User: The binder, a nanobody, covers a largely helical surface and a neighbouring strand on a STAS-like domain-containing protein from Clostridium.

Target sequence: MEIMISDILQSDSAVSVNQGDVVYKQLFSEINLIKSQNTKEDIIIHFDNITDLTTAFLNNSIAKLFLNFDQEYLLSHLKFQGFTNKTHINLLKLSLSNAIIFTQSKEVN

Starting binder: QVQLQESGGGLVQAGGSLRLSCAASGSLSSDYIAGWYRQAPGKQREFVAISIGGRTGYAGSVKGRFTISRDNAKNTVYLQMNSLEPEDTAVYYCNVFNDLGFYWGQGTQVTVSA

Predicted starting complex, target first:
């Protein structure tokens, strides 16, 4: 299953919390559909045509998945393509690593 | 594509130490995310430790006892496990992110006897 961020947002900029929520809601719906069909399909997220990217967007879109889906599932099926900017890759890495650490701390209650 | 091979598992008595290694081959960026996870029989795979850009993070249950480190020249990630307890018994898995996706190793068994 493939998701094109620029198509979902109808924009080359992925910078706001609200844009993050739009992408998150679509990912949430698509992942639940995949799981209901009991398929082992990869989730390929395309950053093609994205010229502006922020952690505000990433935290509220992709990283938020770690609050609602099992970590082993996400680490087994999430894939990313279309980066043309090393800074954007570093932003994704920061967002993902923080999400992994944060969700583990939440479990300690 | 990235291939991972864990090693260094084995049988150890409670209070003992082990050092796990994860050798990565294939195309890796200079600043890949590396992590350790573990799975006990009948349980879900759980987070243990993560390393990115000189930063580290740990699960609460292992903080202070386990240390993740890396040797980027050898593309190798380590997990130093001290003060081992029977509850640490699990298969330990290495995971890395290489900008395109996450990759798992095959796992190495760690068994801690009382």
């Amino acid at each position: 299953m493939e998701i094109m961020i620029s198509d979902i947002l109808q924009s080359d900029s992925a910078v706001s919390v609200n844009q993050g929520d739009v992408v998150y809601k679509q990912l949430f719906s698509e992942i639940n559909l995949i799981k209901s069909q009991n398929t082992k399909e990869d989730i390929i997220i395309h950053f093609d045509n994205i010229t502006d990217l922020t952690t505000a967007f990433l935290n509220n879109s992709i990283a938020k998945l770690f609050l609602n889906f099992d970590q082993e599932y996400l680490l087994s099926h999430l894939k990313f393509q279309g980066f043309t900017n090393k800074t954007h890759i570093n932003l994704l890495k920061l967002s993902l690593s923080n999400a992994i650490i944060f969700t583990q701390s939440k479990e300690v209650n | 594509q990235v291939q991972l091979q864990e090693s260094g598992g084995g049988l150890v008595q409670a209070g003992g130490s082990l050092r796990l290694s994860c050798a990565a081959s294939g195309s890796l960026s200079s600043d890949y995310i590396a992590g350790w996870y573990r799975q006990a029989p009948g349980k879900q795979r759980e987070f243990v430790a993560i390393s990115i850009g000189g930063r580290t993070g740990y699960a609460g249950s292992v903080k202070g006892r386990f240390t993740i480190s890396r040797d980027n020249a050898k593309n190798t990630v380590y997990l130093q496990m001290n003060s081992l307890e029977p509850e640490d018994t699990a298969v330990y898995y290495c995971n890395v992110f290489n900008d395109l996706g996450f990759y798992w190793g095959q796992g190495t068994q760690v068994t801690v006897s009382a």

How do they meet?

Expert: Numbering the nanobody sequentially, its CDR3 lies against the target's hydrophobic L75, F80 and L96. CDR1 reaches the target's K93, CDR2 rests on the helix carrying S97, and framework residues cover the flanks. All structures and binding changes here are computed predictions, not observations. Each design is compared with the parent sequence, the best one so far.

User: Is F102→L, in CDR3, a gain, a loss or neutral for binding?

Expert: A large predicted loss. The binder's F102 rests against the target's L75 and L96, and with leucine the complex has no reliable pose. Hydrophobicity alone is apparently not enough here.

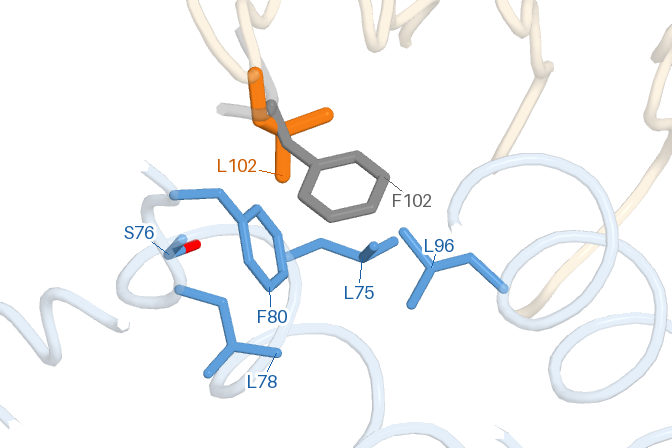
F102→L overlaid on the parent's pose near L75, F80 and L96, with the old side chain gray, the new one orange and target residues blue. These views use one predicted model apiece and draw its polar contacts as dashes; only those that persist from model to model count as bonds in the text.

User: With R55→T in CDR2, would the binder hold on more firmly?

Expert: No, about as firmly as before in the model. Arginine only grazes the target's L94 and threonine makes no lasting contact, so little seems to be at stake.

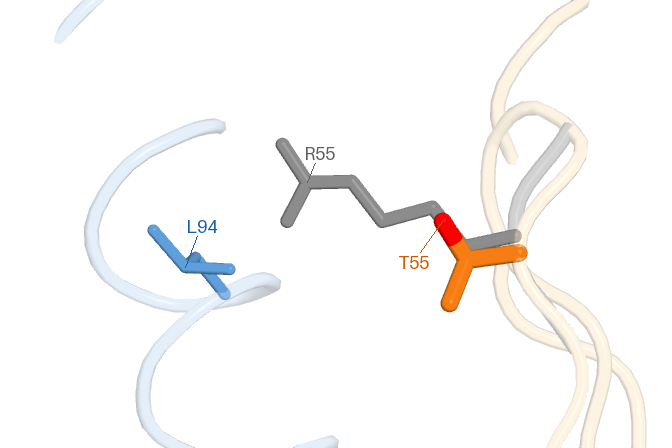
R55→T beside the target's L94.

User: Should I expect F102→G to leave binding intact or change it?

Expert: Expect a change, much for the worse. Glycine removes the side chain covering the target's L75 and L96 and may loosen the loop. No dependable pose emerges.

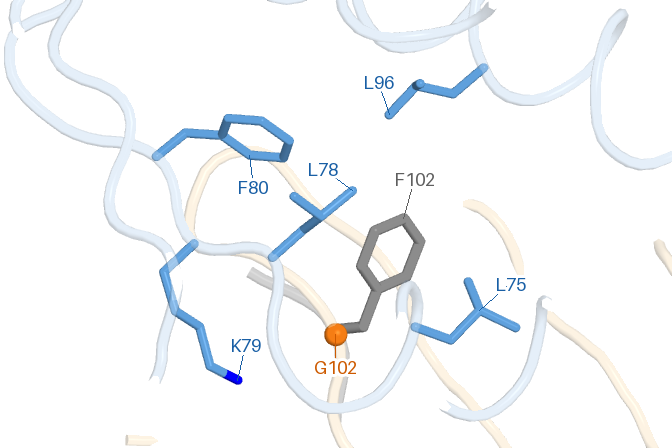
F102→G near the target's L75, F80 and L96.

User: Is F102→W a gain-of-affinity edit?

Expert: No, predicted affinity is essentially unchanged. Tryptophan meets the target's L75 and L96 just as phenylalanine does, suggesting that a broad aromatic face suits this patch. A tie leaves the parent sequence in place.

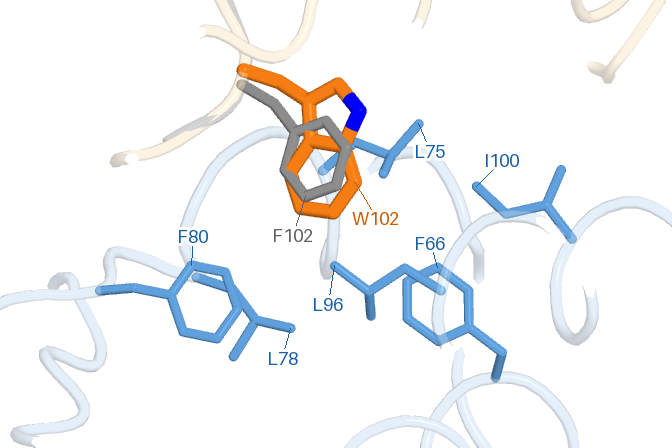
F102→W near the target's L75, L96 and I100.

User: How does G101→D, in CDR3, alter recognition of the target?

Expert: Modelled recognition is about the same. Glycine brushes the target's L78 and K79, aspartate only K79. The binder's L100 gains contact with the target's F80, F83 and I89. Meanwhile, the binder's D99 loses I89 and its salt bridge to K93, and its S29 loses a hydrogen bond to K93. These shifts may cancel out.

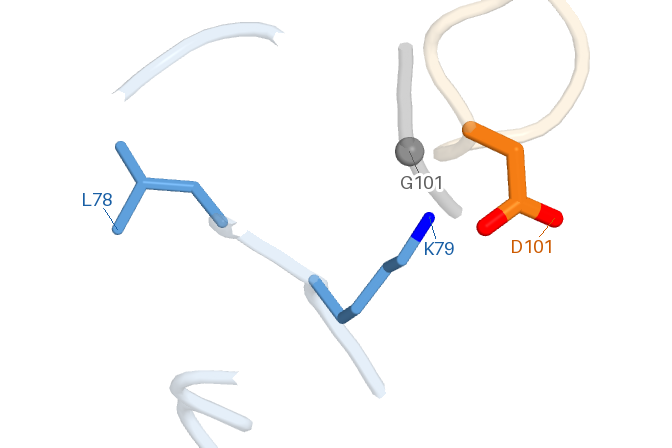
G101→D beside the target's L78 and K79.

User: How would you label G101→Q: gain, loss or neutral?

Expert: A predicted gain, and it becomes the parent sequence. Glutamine also just skims the target's K79, with the same trade: the binder's L100 settles against F80, F83 and I89 while its S29 and D99 give up their contacts. The contacts don't explain why glutamine outperforms aspartate.

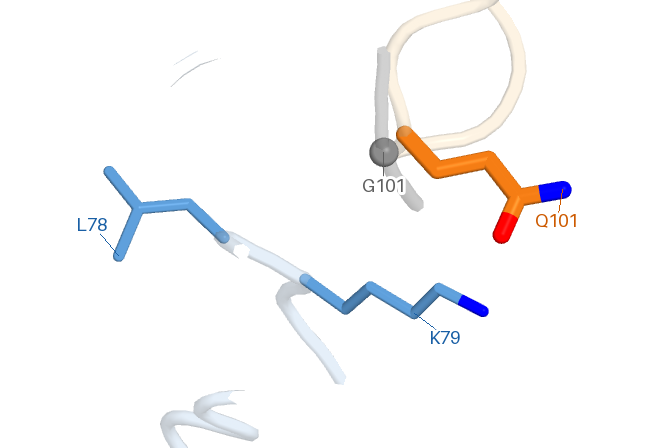
G101→Q beside the target's L78 and K79.

User: Would F97→H, in CDR3, give a firmer hold?

Expert: No, a far weaker one is predicted. The binder's F97 nestles against the target's F80, K93 and L96, whereas histidine yields no trustworthy pose. A smaller, polar ring probably suits those hydrocarbon surfaces poorly.

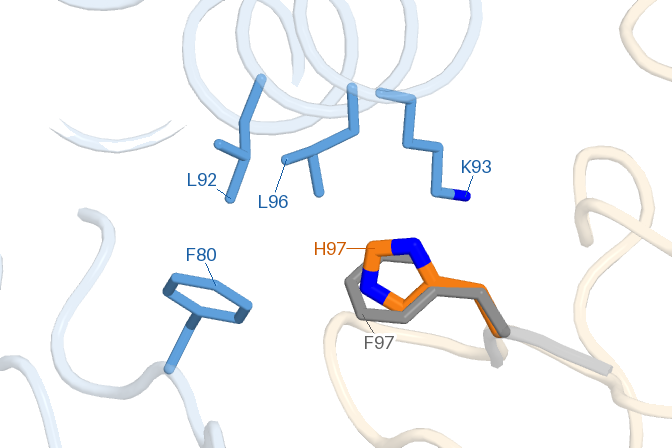
F97→H among the target's F80, K93 and L96.

User: Does S29→K, in CDR1, change binding or leave it intact?

Expert: It leaves predicted binding intact. Serine by now hardly reaches the target's K93, and lysine finds no stable partner. A hydrogen bond from the binder's R55 to the target's N98 also disappears, at no evident cost.

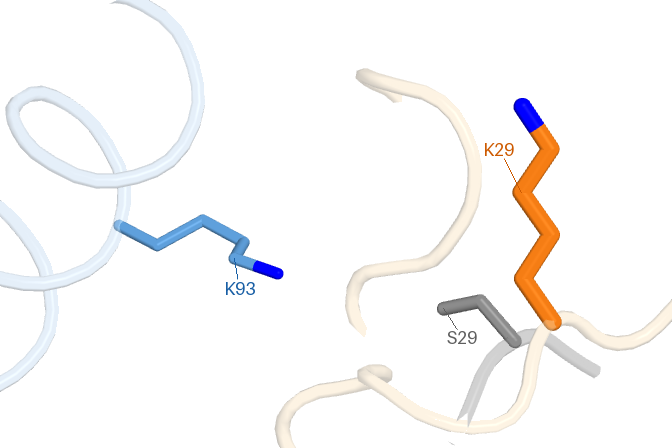
S29→K near the target's K93.

User: Does F102→I raise affinity?

Expert: No, it sharply reduces predicted affinity. In this parent, phenylalanine leans on the target's L75, and isoleucine leaves the pose uncertain. A branched chain seems a poor replacement for the flat ring.

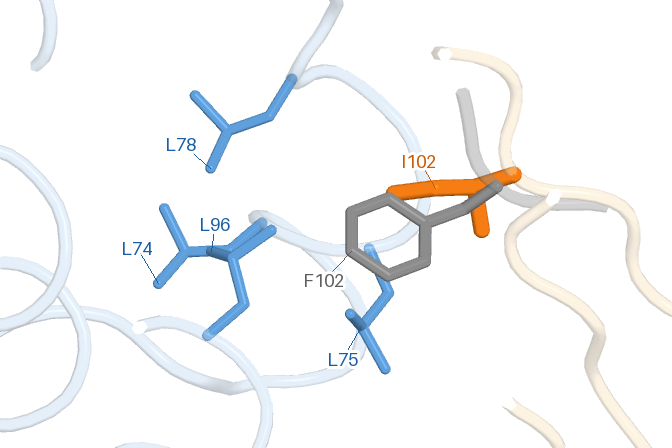
F102→I overlaid on the parent's pose near the target's L75, L78 and L96.

User: What does I52→Y, in CDR2, do to recognition?

Expert: Recognition improves in the model, and the edit joins the parent sequence. Both residues lie against the target's K93 and S97. Tyrosine may cover that stretch of helix more fully, though the unchanged partners leave the cause open.

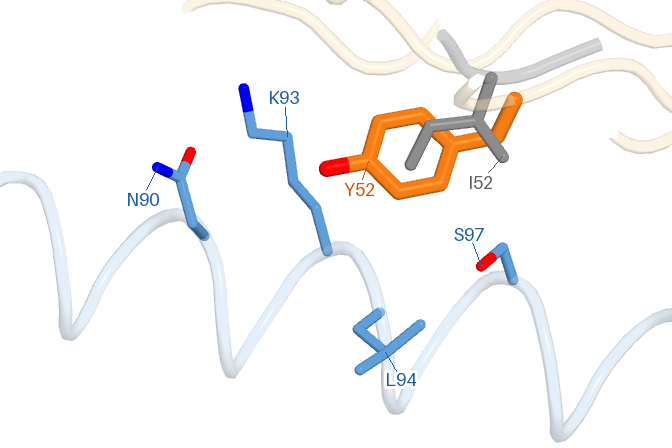
I52→Y near the target's K93, L94 and S97.

User: Is Y52→L/R55→S a gain, a loss or neutral?

Expert: Neutral, by prediction. Leucine keeps tyrosine's contacts with the target's K93 and S97, while serine drops arginine's hydrogen bond to the target's N98. A ring at 52 looks dispensable in this pairing, although one edit could mask the other.

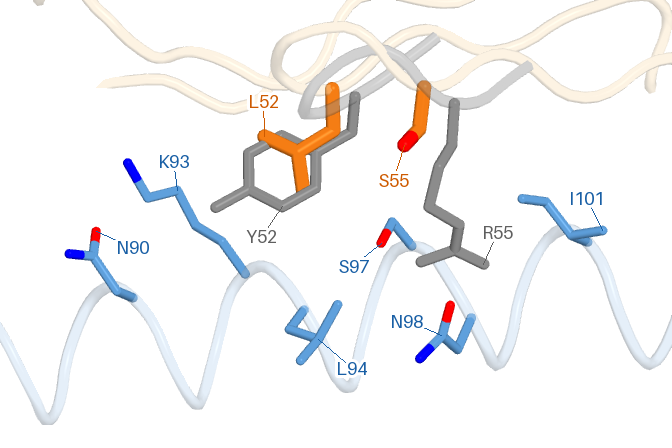
Y52→L/R55→S near the target's K93, S97 and N98.

User: Would the binder grip more tightly with Q101→V/F102→V?

Expert: No, much less tightly in the model. Valine at 101 loses the light touch on the target's K79, and valine at 102 still reaches L75. The backbone hydrogen bond between the binder's L100 and the target's F80 is gone. Losing the ring fits earlier results, but the two edits can't be separated.

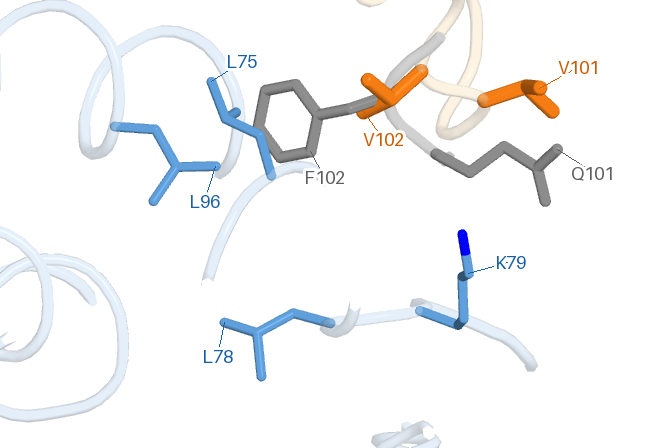
Q101→V/F102→V near the target's L75, K79 and L96.

User: Should I expect Y52→H/R55→Q to alter binding?

Expert: Expect it to stay much the same. Histidine retains the target's K93 and S97 and adds a hydrogen bond to S97. Glutamine trades arginine's bond to the target's N98 for glancing contact with N98 and I101. The parent sequence stands.

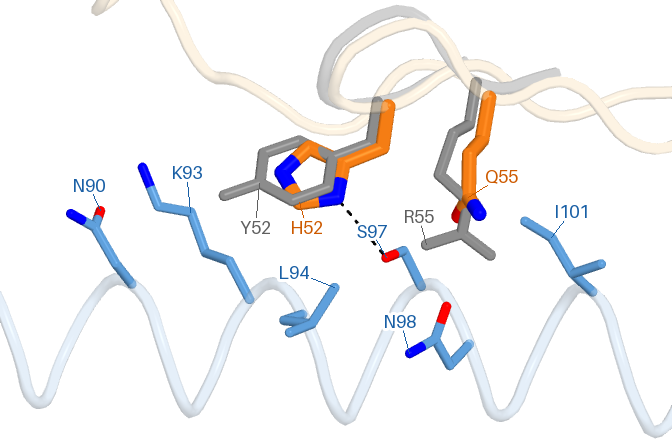
Y52→H/R55→Q near the target's S97, N98 and I101.

User: Does Y32→H/R55→T bring a gain in affinity?

Expert: Yes, predicted affinity improves, and both edits enter the parent sequence. Neither tyrosine nor histidine at CDR1 position 32 contacts the target steadily. Threonine gives up the bond to the target's N98 and just reaches I101, while the binder's F102 gains the target's I100. R55→T alone was neutral, but in an earlier parent, so neither edit can claim the credit.

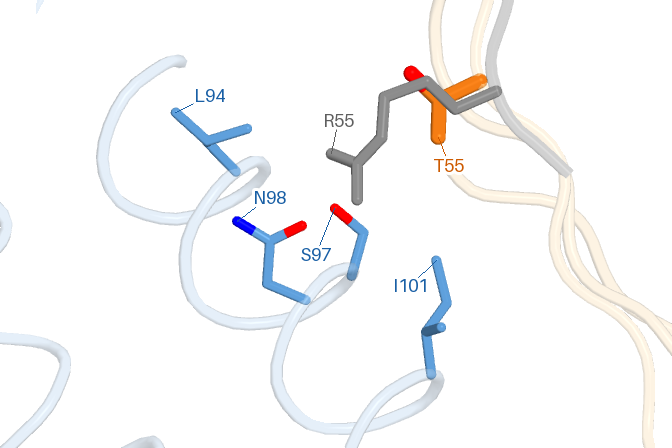
The pair's R55→T edit near the target's S97, N98 and I101.

User: How does F102→I affect recognition in this parent?

Expert: Predicted recognition worsens greatly. Phenylalanine spans the target's L75, L96 and I100, while isoleucine keeps only L75. The binder also loses D31's salt bridge to K93, L100's backbone bond to F80 and Q101's contact with K79. Its Y52 and N98 gain hydrogen bonds to the target's N90 and K93 respectively, and its D99 regains I89, evidently without compensating.

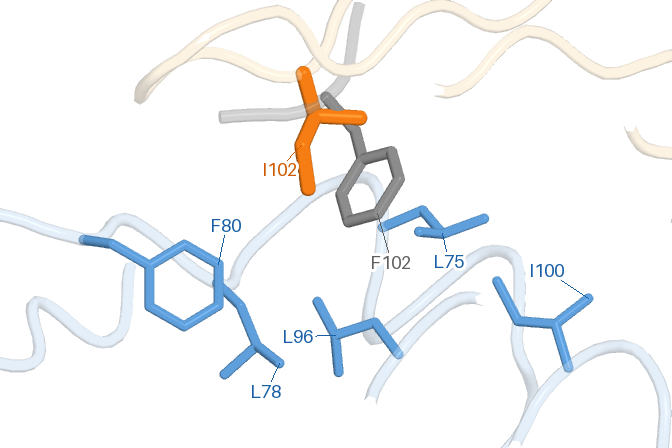
F102→I near the target's L75, L96 and I100.

User: Gain, loss or neutral for F102→H?

Expert: A large computed loss. Histidine holds on to the target's L75 but loses L96 and I100. It is aromatic, yet probably too small and polar for this patch.

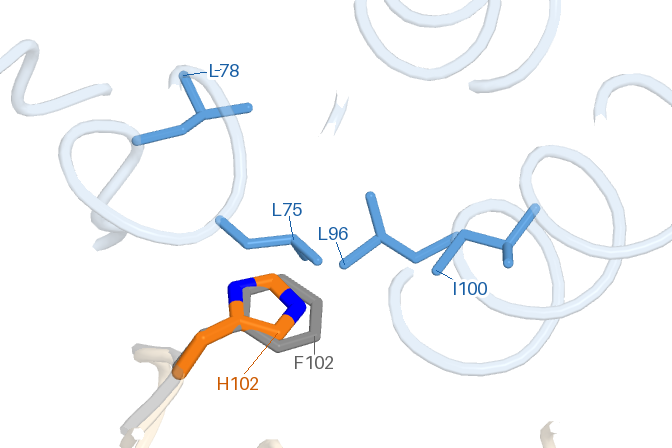
F102→H near the target's L75, L96 and I100.

User: Which design comes out best overall?

Expert: The one carrying Y32→H/I52→Y/R55→T/G101→Q. It is predicted to bind far better than the start, with a confidently modelled interface.

Final binder: QVQLQESGGGLVQAGGSLRLSCAASGSLSSDHIAGWYRQAPGKQREFVAISYGGTTGYAGSVKGRFTISRDNAKNTVYLQMNSLEPEDTAVYYCNVFNDLQFYWGQGTQVTVSA

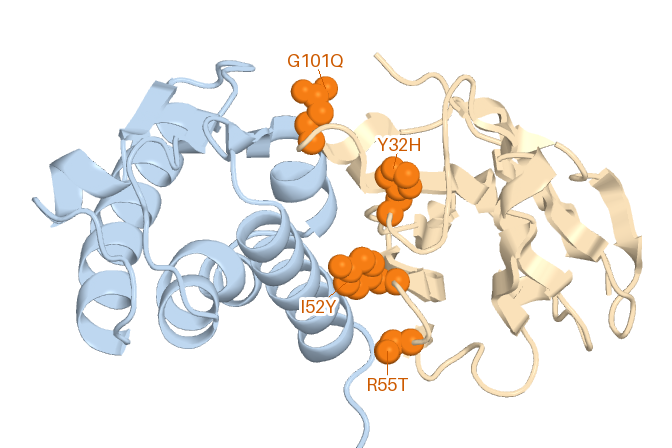
The final complex, with the target pale blue, the binder pale orange and side chains that differ from the start as orange spheres.

User: What does this target want from a binder?

Expert: The predictions favor large, nonpolar rings in CDR3: phenylalanine at 97 against the target's F80, K93 and L96, and phenylalanine or tryptophan at 102 over the patch around L75 and L96. Between them, the binder's L100 pairs with the backbone of the target's F80 and covers F83 and I89, with glutamine preferred at 101.

In CDR2, tyrosine at 52 beats isoleucine against the target's K93 and S97, and leucine or histidine keeps pace when 55 also changes. Position 55 needs no arginine, and 29 accepts lysine.

Other contacts go untested by edits. The binder's D31 and R45 form salt bridges with the target's K93 and E72, while its I33, Y37, F47, I50 and W104 supply bulky side chains against the helices.

Above all, the predictions favor avoiding histidine at 97, and glycine, aliphatic side chains or histidine at 102.